# Reading side-chain changes in a minibinder for DEO98_04195

The surface covered by this binder is a patch of strands and neighbouring loops, where nonpolar side chains mingle with charged ones. It belongs to the UPF0125 protein DEO98_04195 from Legionellales, and the binder is a helical chain of 82 residues. Structures and outcomes alike are computed rather than measured, with each change judged by its modelled interface.

Target sequence: MHFVCALRNSMVKIEIAYVAQNQAYFYQILELPVNTTVEQALELSDIYCNFPETKTLTVGIFAKAVSRTQLLVTGDRIELYRPLTLNPKDRRKLLSKSSKKA

Starting binder: DELEDLREFIRELSKELGKKGSPEKKIFFEELSQLLFNGYIEEVYKLAKKMIKKYPSEFKKVYEKISKNPYLKEIYEKVLNQ

Computed backbone of the complex, before any changes:
């Protein structure tokens, strides 16, 4: 409670979430000054120490890739995307269906 | 734009499925986000339908919130029709 910023407009509250290949789950909530970037939040978190492979992964917010220099707003959920290992057959089926016209 | 509407749908889902202490929900949500990020739109709809069946109370809350937006309501109905 005493660590809550007295001026709520000067802080952002964000989440960082990542699921490793072995299903180890990383989740951290940070309250950071306004003008904090995605990159700065990741560096201030424990994610790089616990999951060093995340240093090279694409980052995003709600399934949209973002620049690591993007400024955070309250409610942002930083996600790190592992490469997907879908079967090639299933990927071809999915792409074919998504190209169909109604 | 369907892609942007899906991203906003996912944003609303994260508010209900991203609650603390629920790693199973977070694993499903992360998979959904990865599929959409990679452009597998059909699989996004299929997985979202499976998630509705697993988390009916949470999705009911999401529907109540998004049904005020006709574009997001249309997305939800497409999920139901998978």
């Amino acid at each position: 409670m005493h660590f809550v910023c007295a001026l709520r407009n000067s802080m952002v509250k964000i989440e960082i979430a990542y699921v490793a290949q072995n299903q180890a789950y990383f989740y951290q909530i940070l309250e950071l000054p306004v003008n904090t970037t995605v990159e700065q939040a990741l560096e201030l978190s424990d994610i790089y120490c616990n999951f060093p492979e995340t240093k090279t992964l694409t980052v995003g917010i709600f399934a949209k890739a973002v620049s690591r220099t993007q400024l955070l707003v309250t409610g942002d959920r930083i996600e790190l995307y592992r490469p997907l290992t879908l079967n090639p057959k299933d990927r071809r089926k999915l792409l074919s269906k998504s190209s169909k016209k109604a | 734009d369907e892609l942007e509407d899906l991203r906003e749908f996912i944003r609303e889902l994260s508010k209900e499925l991203g609650k603390k202490g629920s790693p199973e929900k977070k694993i499903f949500f992360e998979e959904l986000s990865q599929l959409l990020f990679n452009g597998y739109i059909e699989e996004v709809y299929k997985l979202a339908k499976k998630m509705i069946k697993k988390y009916p109370s949470e999705f009911k809350k999401v529907y109540e919130k998004i049904s005020k937006n006709p574009y997001l309501k249309e997305i939800y109905e497409k999920v139901l029709n998978q």

Every change is made in the binder and compared with the parent sequence, meaning the best design so far.

## Step 1: S33R

Binder S33, in helix 2, rests against target A63. Is the S33R variant expected to keep, gain or lose binding?

It is likely to lose binding. The variant has no reliable placement on the target, so its contacts cannot be read. Arginine may simply be too long for the space serine occupies.

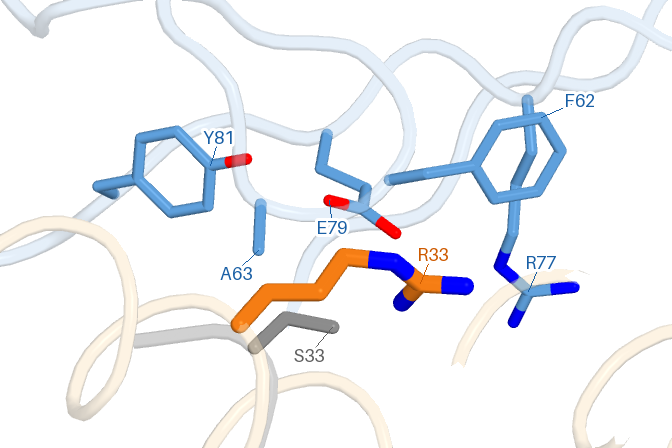
S33R is overlaid on the parent's pose near F62, A63, R77, E79 and Y81, with the old side chain gray, the new one orange and target residues blue. Here and below, any dashes link polar atoms that lie close in one sampled model; the text follows the consensus of the predictions, so the two can differ.

## Step 2: L35Y

Binder L35, in helix 2, only grazes target L84. Is predicted binding preserved, improved or reduced following L35Y?

It is preserved. Tyrosine brushes target R91 instead, and trading one marginal contact for another seems to matter little. The change is not kept.

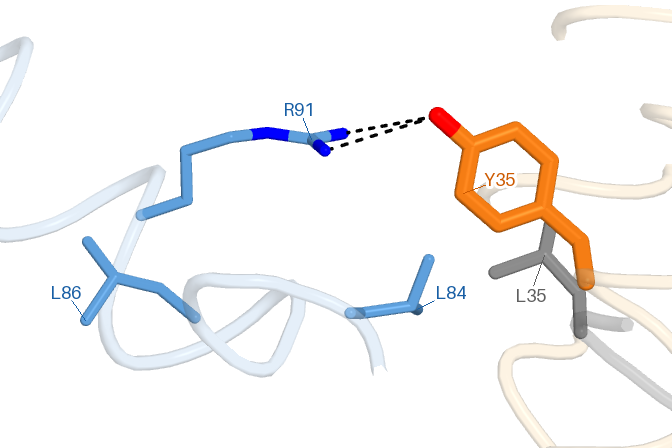
L35Y is shown with target L84, L86 and R91.

## Step 3: E4L

Binder E4, in helix 1, has no lasting contact with the target. How does E4L look for predicted binding?

Unremarkable, with binding about the same. Leucine does not engage the target either. Elsewhere, binder S33 gains a hydrogen bond to target E79 and binder F29 loses its packing against target R77, without a net benefit. E4 stays.

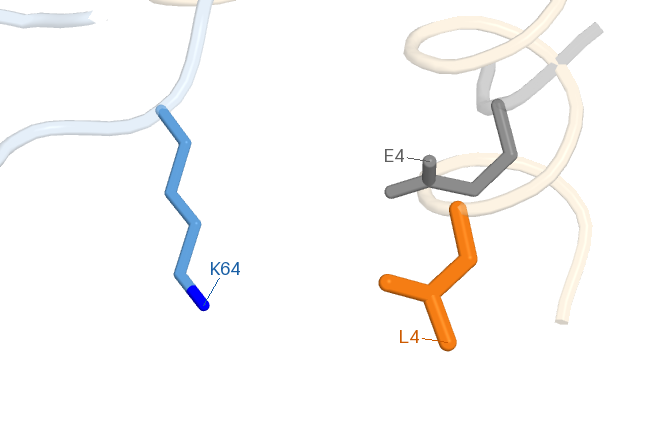
E4L is shown with target K64.

## Step 4: F29L

Binder F29, in helix 2, lies against R77 on a target strand. Should F29L be expected to keep, gain or lose binding?

It is likely to gain, and F29L enters the parent sequence. Leucine only skims R77, while binder S33 forms a hydrogen bond to target E79. The smaller side chain may let the helix settle better. The new bond is probably not the whole explanation, since it also appears with E4L.

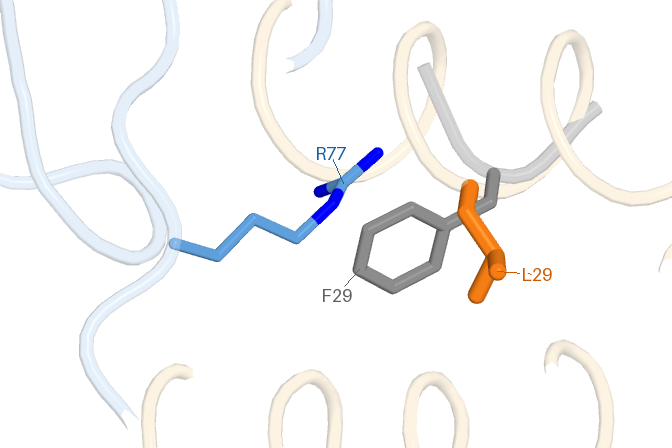
F29L is shown with target R77, the earlier binder overlaid on the variant's pose.

## Step 5: F37L

Binder F37, in helix 2, nestles against target loop residues T58, A63, A65 and Y81. Does F37L preserve, improve or reduce modelled binding?

It reduces it. Leucine retains A63, A65 and Y81, loses T58 and picks up K64, and the binder shifts on the target. The shift suggests that leucine's shape suits this spot poorly, although it is nonpolar like phenylalanine.

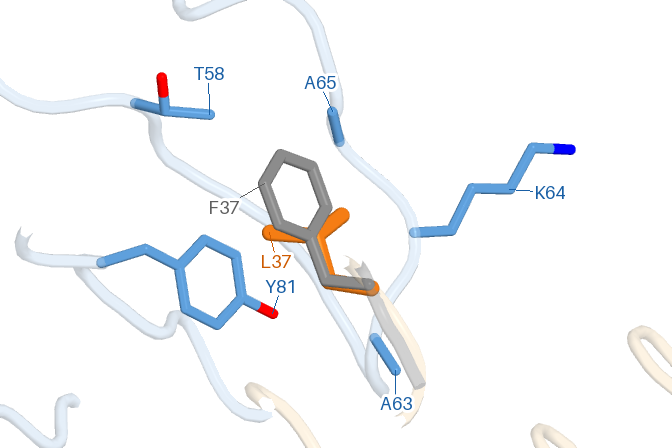
F37L is shown with target T58, A63, K64, A65 and Y81.

## Step 6: L36W

Binder L36, in helix 2, touches target A63. How does binding look in the model with L36W?

Poor: it deteriorates. Tryptophan still meets A63, but binder I27 loses contact with target V19. The large ring may pry at the helix enough to loosen its other end.

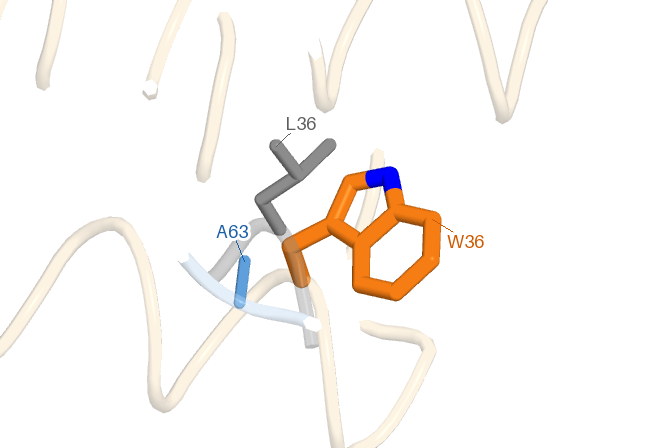
L36W is shown with target A63.

## Step 7: R7K

Binder R7 reaches from helix 1 to target A63 and K64. Is R7K expected to keep, gain or lose binding?

It is likely to lose binding. Lysine carries the same charge and touches the same residues, so the contacts do not explain the loss. Arginine's flat guanidinium group, with its wider choice of hydrogen bonds, may be what counts.

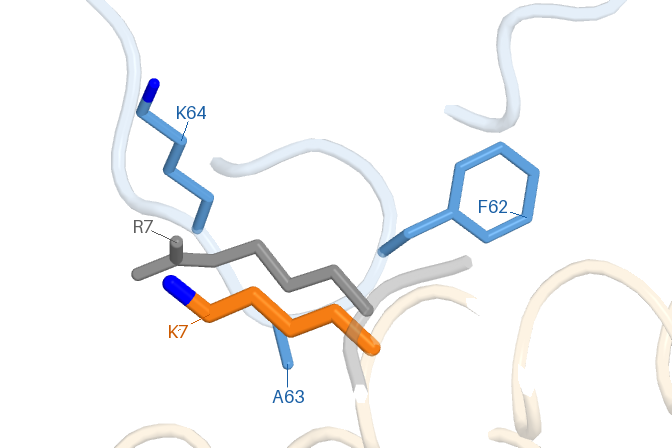
R7K is shown with target F62, A63 and K64.

## Step 8: R7L

Leucine now replaces the same arginine beside target A63 and K64. Is predicted binding preserved, improved or reduced following R7L?

It is greatly reduced, and the binder's position becomes uncertain. Leucine is shorter and has no polar tip, so this loop apparently needs more than nonpolar contact.

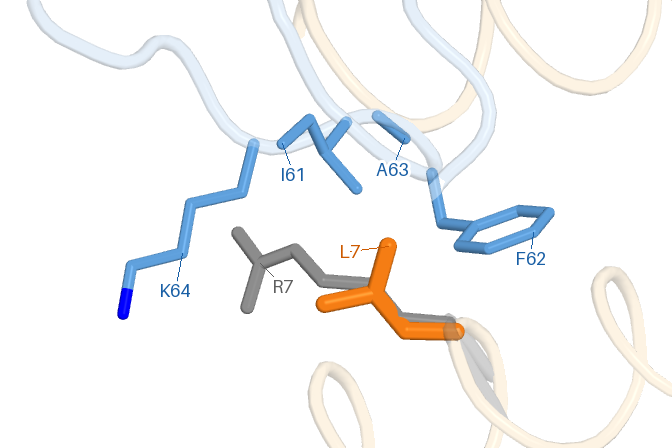
R7L is overlaid on the parent's pose near target I61, F62, A63 and K64.

## Step 9: F28Y

Binder F28 sits in helix 2 without consistently touching the target. How does F28Y look for computed binding?

Unremarkable: binding hardly changes. Tyrosine also stays clear, so its hydroxyl presumably has nothing on the target to bond with. F28 stays.

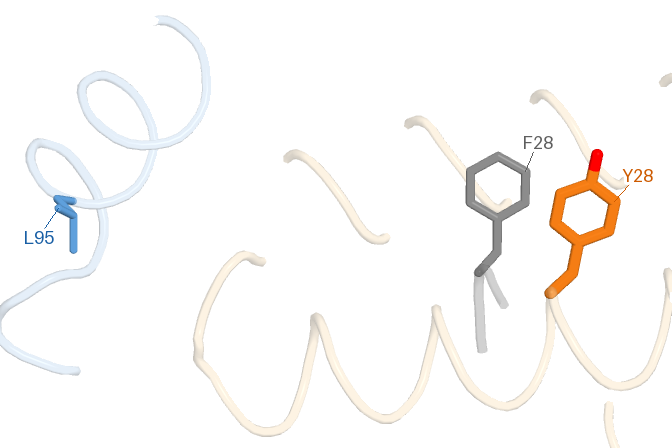
F28Y is shown with target L95.

## Step 10: S33H

In the parent sequence, binder S33 touches target A63 and hydrogen-bonds to target E79. Would S33H be expected to keep, gain or lose binding?

It is likely to lose a great deal, and no dependable arrangement of the complex emerges. Histidine can form hydrogen bonds but, like arginine, is much larger than serine. Both results point to a tight space.

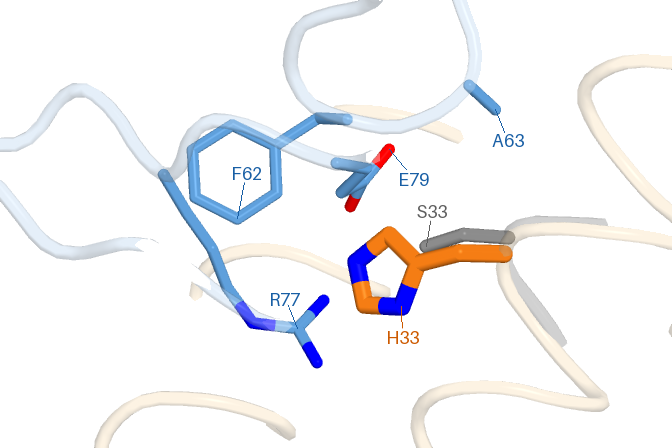
S33H is overlaid on the parent's pose near target F62, A63, R77 and E79.

## Step 11: R7I

Binder R7, which lies along target A63 and K64, becomes isoleucine. Is modelled binding preserved, improved or reduced by R7I?

It is sharply reduced, and the binder cannot be placed with confidence. Lysine costs less here than either leucine or isoleucine, suggesting that length and a charged tip help, and that arginine supplies them best.

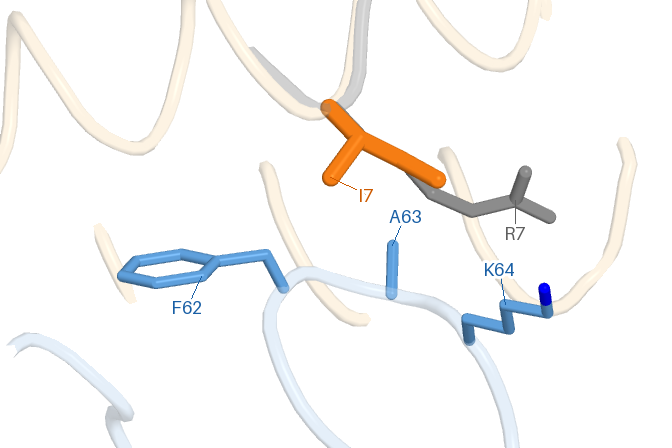
R7I is overlaid on the parent's pose near target F62, A63 and K64.

## Step 12: F37V

Valine replaces binder F37, whose ring meets target T58, A63, A65 and Y81. What is the predicted outlook for binding with F37V?

Unremarkable, with binding about level. Valine gives up T58 but holds the rest. Neither the ring nor T58 therefore seems essential, and leucine's penalty more plausibly reflects its shape and the accompanying shift. F37 stays.

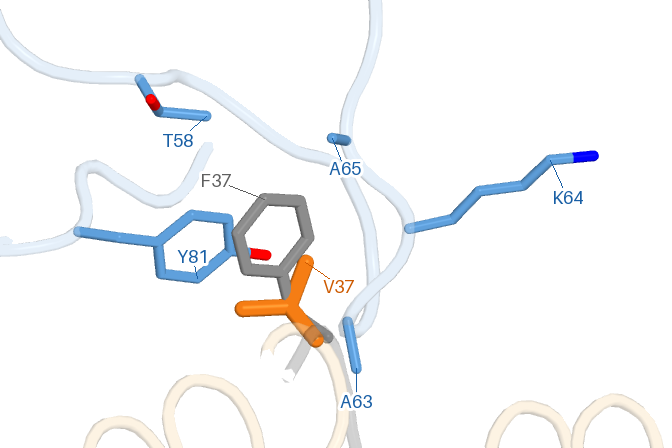
F37V is shown with target T58, A63, K64, A65 and Y81.

## Step 13: Q34D

Binder Q34, in helix 2, leans on target Y81 and L84 and hydrogen-bonds to the backbone of R82. Is Q34D expected to keep, gain or lose binding?

It is likely to lose binding. Aspartate retains only a faint touch on Y81, and binder I27 parts from target V19. The shorter side chain, which lacks glutamine's amide donor, probably cannot supply the bond to the backbone.

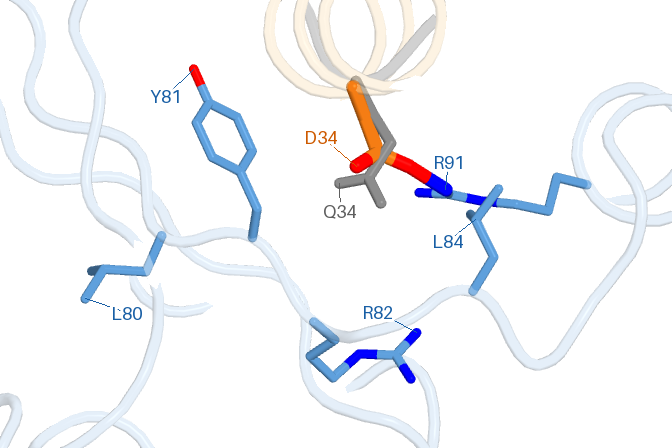
Q34D is shown with target L80, Y81, R82, L84 and R91.

## Step 14: F28W

Binder F28, which has no regular partner on the target, becomes tryptophan. Is predicted binding preserved, improved or reduced following F28W?

It is preserved. Even this larger ring finds no partner, suggesting that the position lies outside the working interface. The change is not kept.

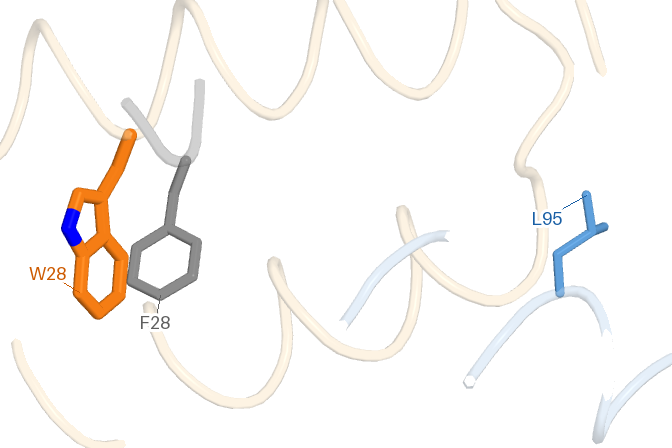
F28W is shown with target L95.

## Step 15: R11S

Binder R11, in helix 1, lies against target F62. How does R11S look for modelled binding?

Poor, as binding weakens. Serine still touches F62, so the identity of the partner does not explain the loss. Arginine may cover more of the ring or offer it a favorable cation–π interaction.

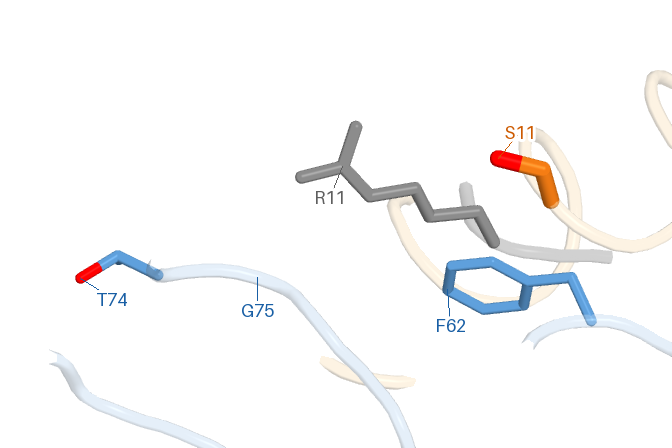
R11S is shown with target F62, T74 and G75.

## Step 16: N38Y

Binder N38, in helix 2, touches target L84 in the starting design but has no persistent contact in the parent sequence. Is N38Y expected to keep, gain or lose binding?

It is likely to gain, and N38Y joins F29L in the parent sequence. Tyrosine rests on L84 and hydrogen-bonds to the backbone of target R82. It seems to span a gap that asparagine cannot, bringing both a nonpolar face and a polar tip.

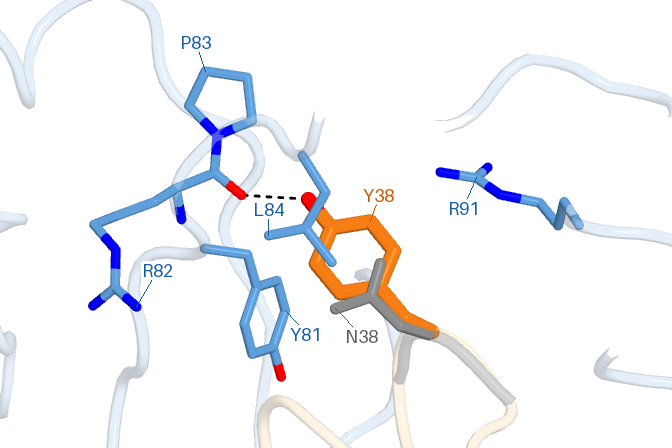
N38Y is shown with target Y81, R82, P83, L84 and R91, the earlier binder overlaid on the variant's pose.

## Step 17: E30Y

Binder E30, in helix 2, lies over target A17 and V19. It forms a salt bridge with target R77 but also sits near the like charge of target E79. Is computed binding preserved, improved or reduced following E30Y?

It is greatly improved, and E30Y is carried forward. Tyrosine covers A17, Y18 and V19 and hydrogen-bonds to the backbone of target L80 and R82. The backbone of binder L29 gains a hydrogen bond to R77, and binder Q34 gains contact with target Y81. Binder F37 and Y40 lose contact with target A65 and L94, respectively.

Better cover for the strand, bonds to the backbone and relief from charge repulsion plausibly outweigh the lost salt bridge.

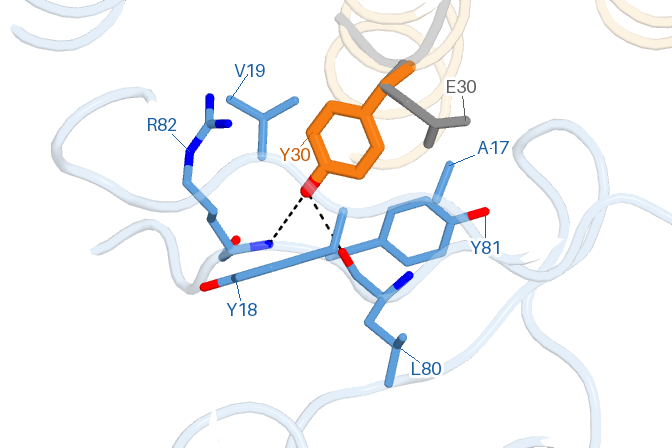
E30Y is shown with target A17, Y18, V19, L80, Y81 and R82, the earlier binder overlaid on the variant's pose.

## Step 18: Y30L

Binder Y30 covers target A17, Y18 and V19 and bonds to the backbone of L80 and R82. How does Y30L look for predicted binding?

Poor: binding declines. Leucine covers the same strand residues and touches target E79, but cannot make tyrosine's hydrogen bonds. The binder shifts, and its S14 gains a hydrogen bond to target R77. Binder I27 leaves target V19, while target R82 loses its salt bridge with binder E31 and its packing with binder Q34. Nonpolar cover alone apparently cannot match tyrosine.

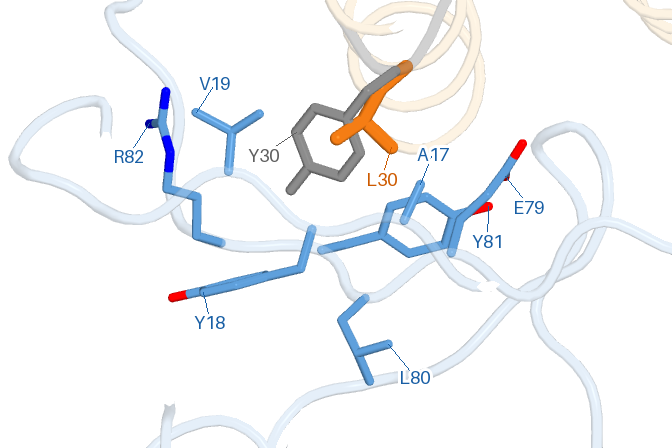
Y30L is shown with target A17, Y18, V19, E79, L80, Y81 and R82.

## Step 19: K50V

Binder K50, in helix 3, makes no sustained contact with the target. Is K50V expected to keep, gain or lose binding?

It is likely to keep it. Valine touches target S96, binder E31 meets target L95, and binder L35 and E43 meet target P88, while binder Y38 loses target Y81. The added contacts near the target's C-terminal end may be too peripheral to help, or may be offset by that loss. K50 stays.

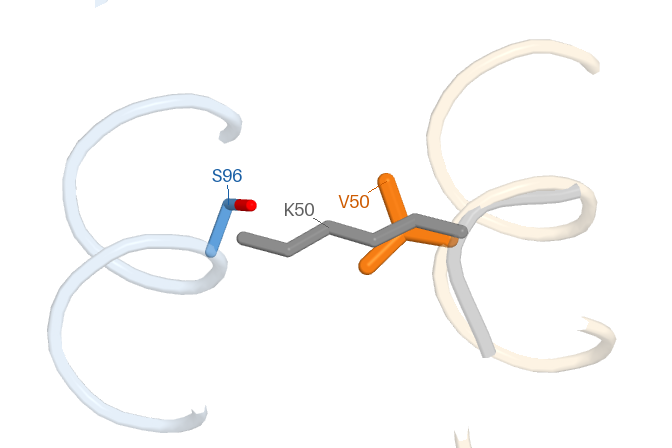
K50V is shown with target S96, the earlier binder overlaid on the variant's pose.

## The resulting design

The best design combines F29L, E30Y and N38Y. Its predicted binding is far better than that of the starting binder, and its interface is modelled with confidence.

Final binder: DELEDLREFIRELSKELGKKGSPEKKIFLYELSQLLFYGYIEEVYKLAKKMIKKYPSEFKKVYEKISKNPYLKEIYEKVLNQ

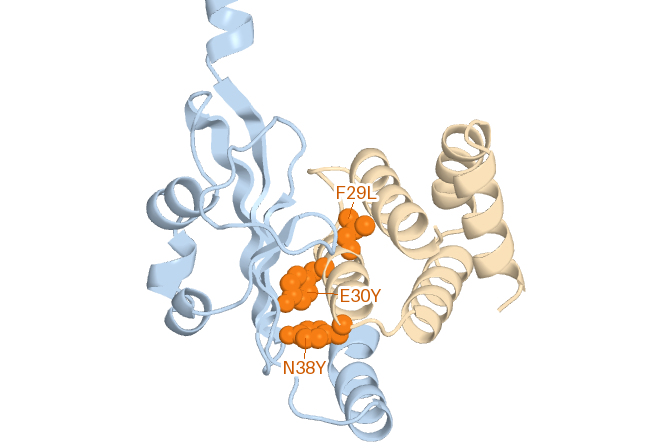
The final complex is shown with the target pale blue, the binder pale orange and side chains that differ from the start as orange spheres.

## What this target wants from a binder

The predictions favor an interface carried by helix 2, with side chains that both cover nonpolar surface and hydrogen-bond to the target's backbone. Tyrosine at binder position 30 does this across target A17–V19, L80 and R82. Binder Y38 and Q34 do it along the target's Y81–L84 loop.

Around these anchors, the predictions favor a close fit. Binder position 33 suits a small serine, which bonds to target R77 and E79 in the final model. Leucine is preferred to phenylalanine at 29 and to tryptophan at 36, while 37 accepts phenylalanine or valine.

On helix 1, they favor arginine at 7 and 11, facing the target's F62–K64 loop. In the final model, R7 hydrogen-bonds to the backbone of target A63, which may explain why even lysine falls short.

The changes tried at binder positions 4, 28, 35 and 50 offer no predicted benefit. The models argue against bulk at 33 or 36, leucine at 37, shorter side chains at 7, 11 or 34, and giving up the tyrosine at 30.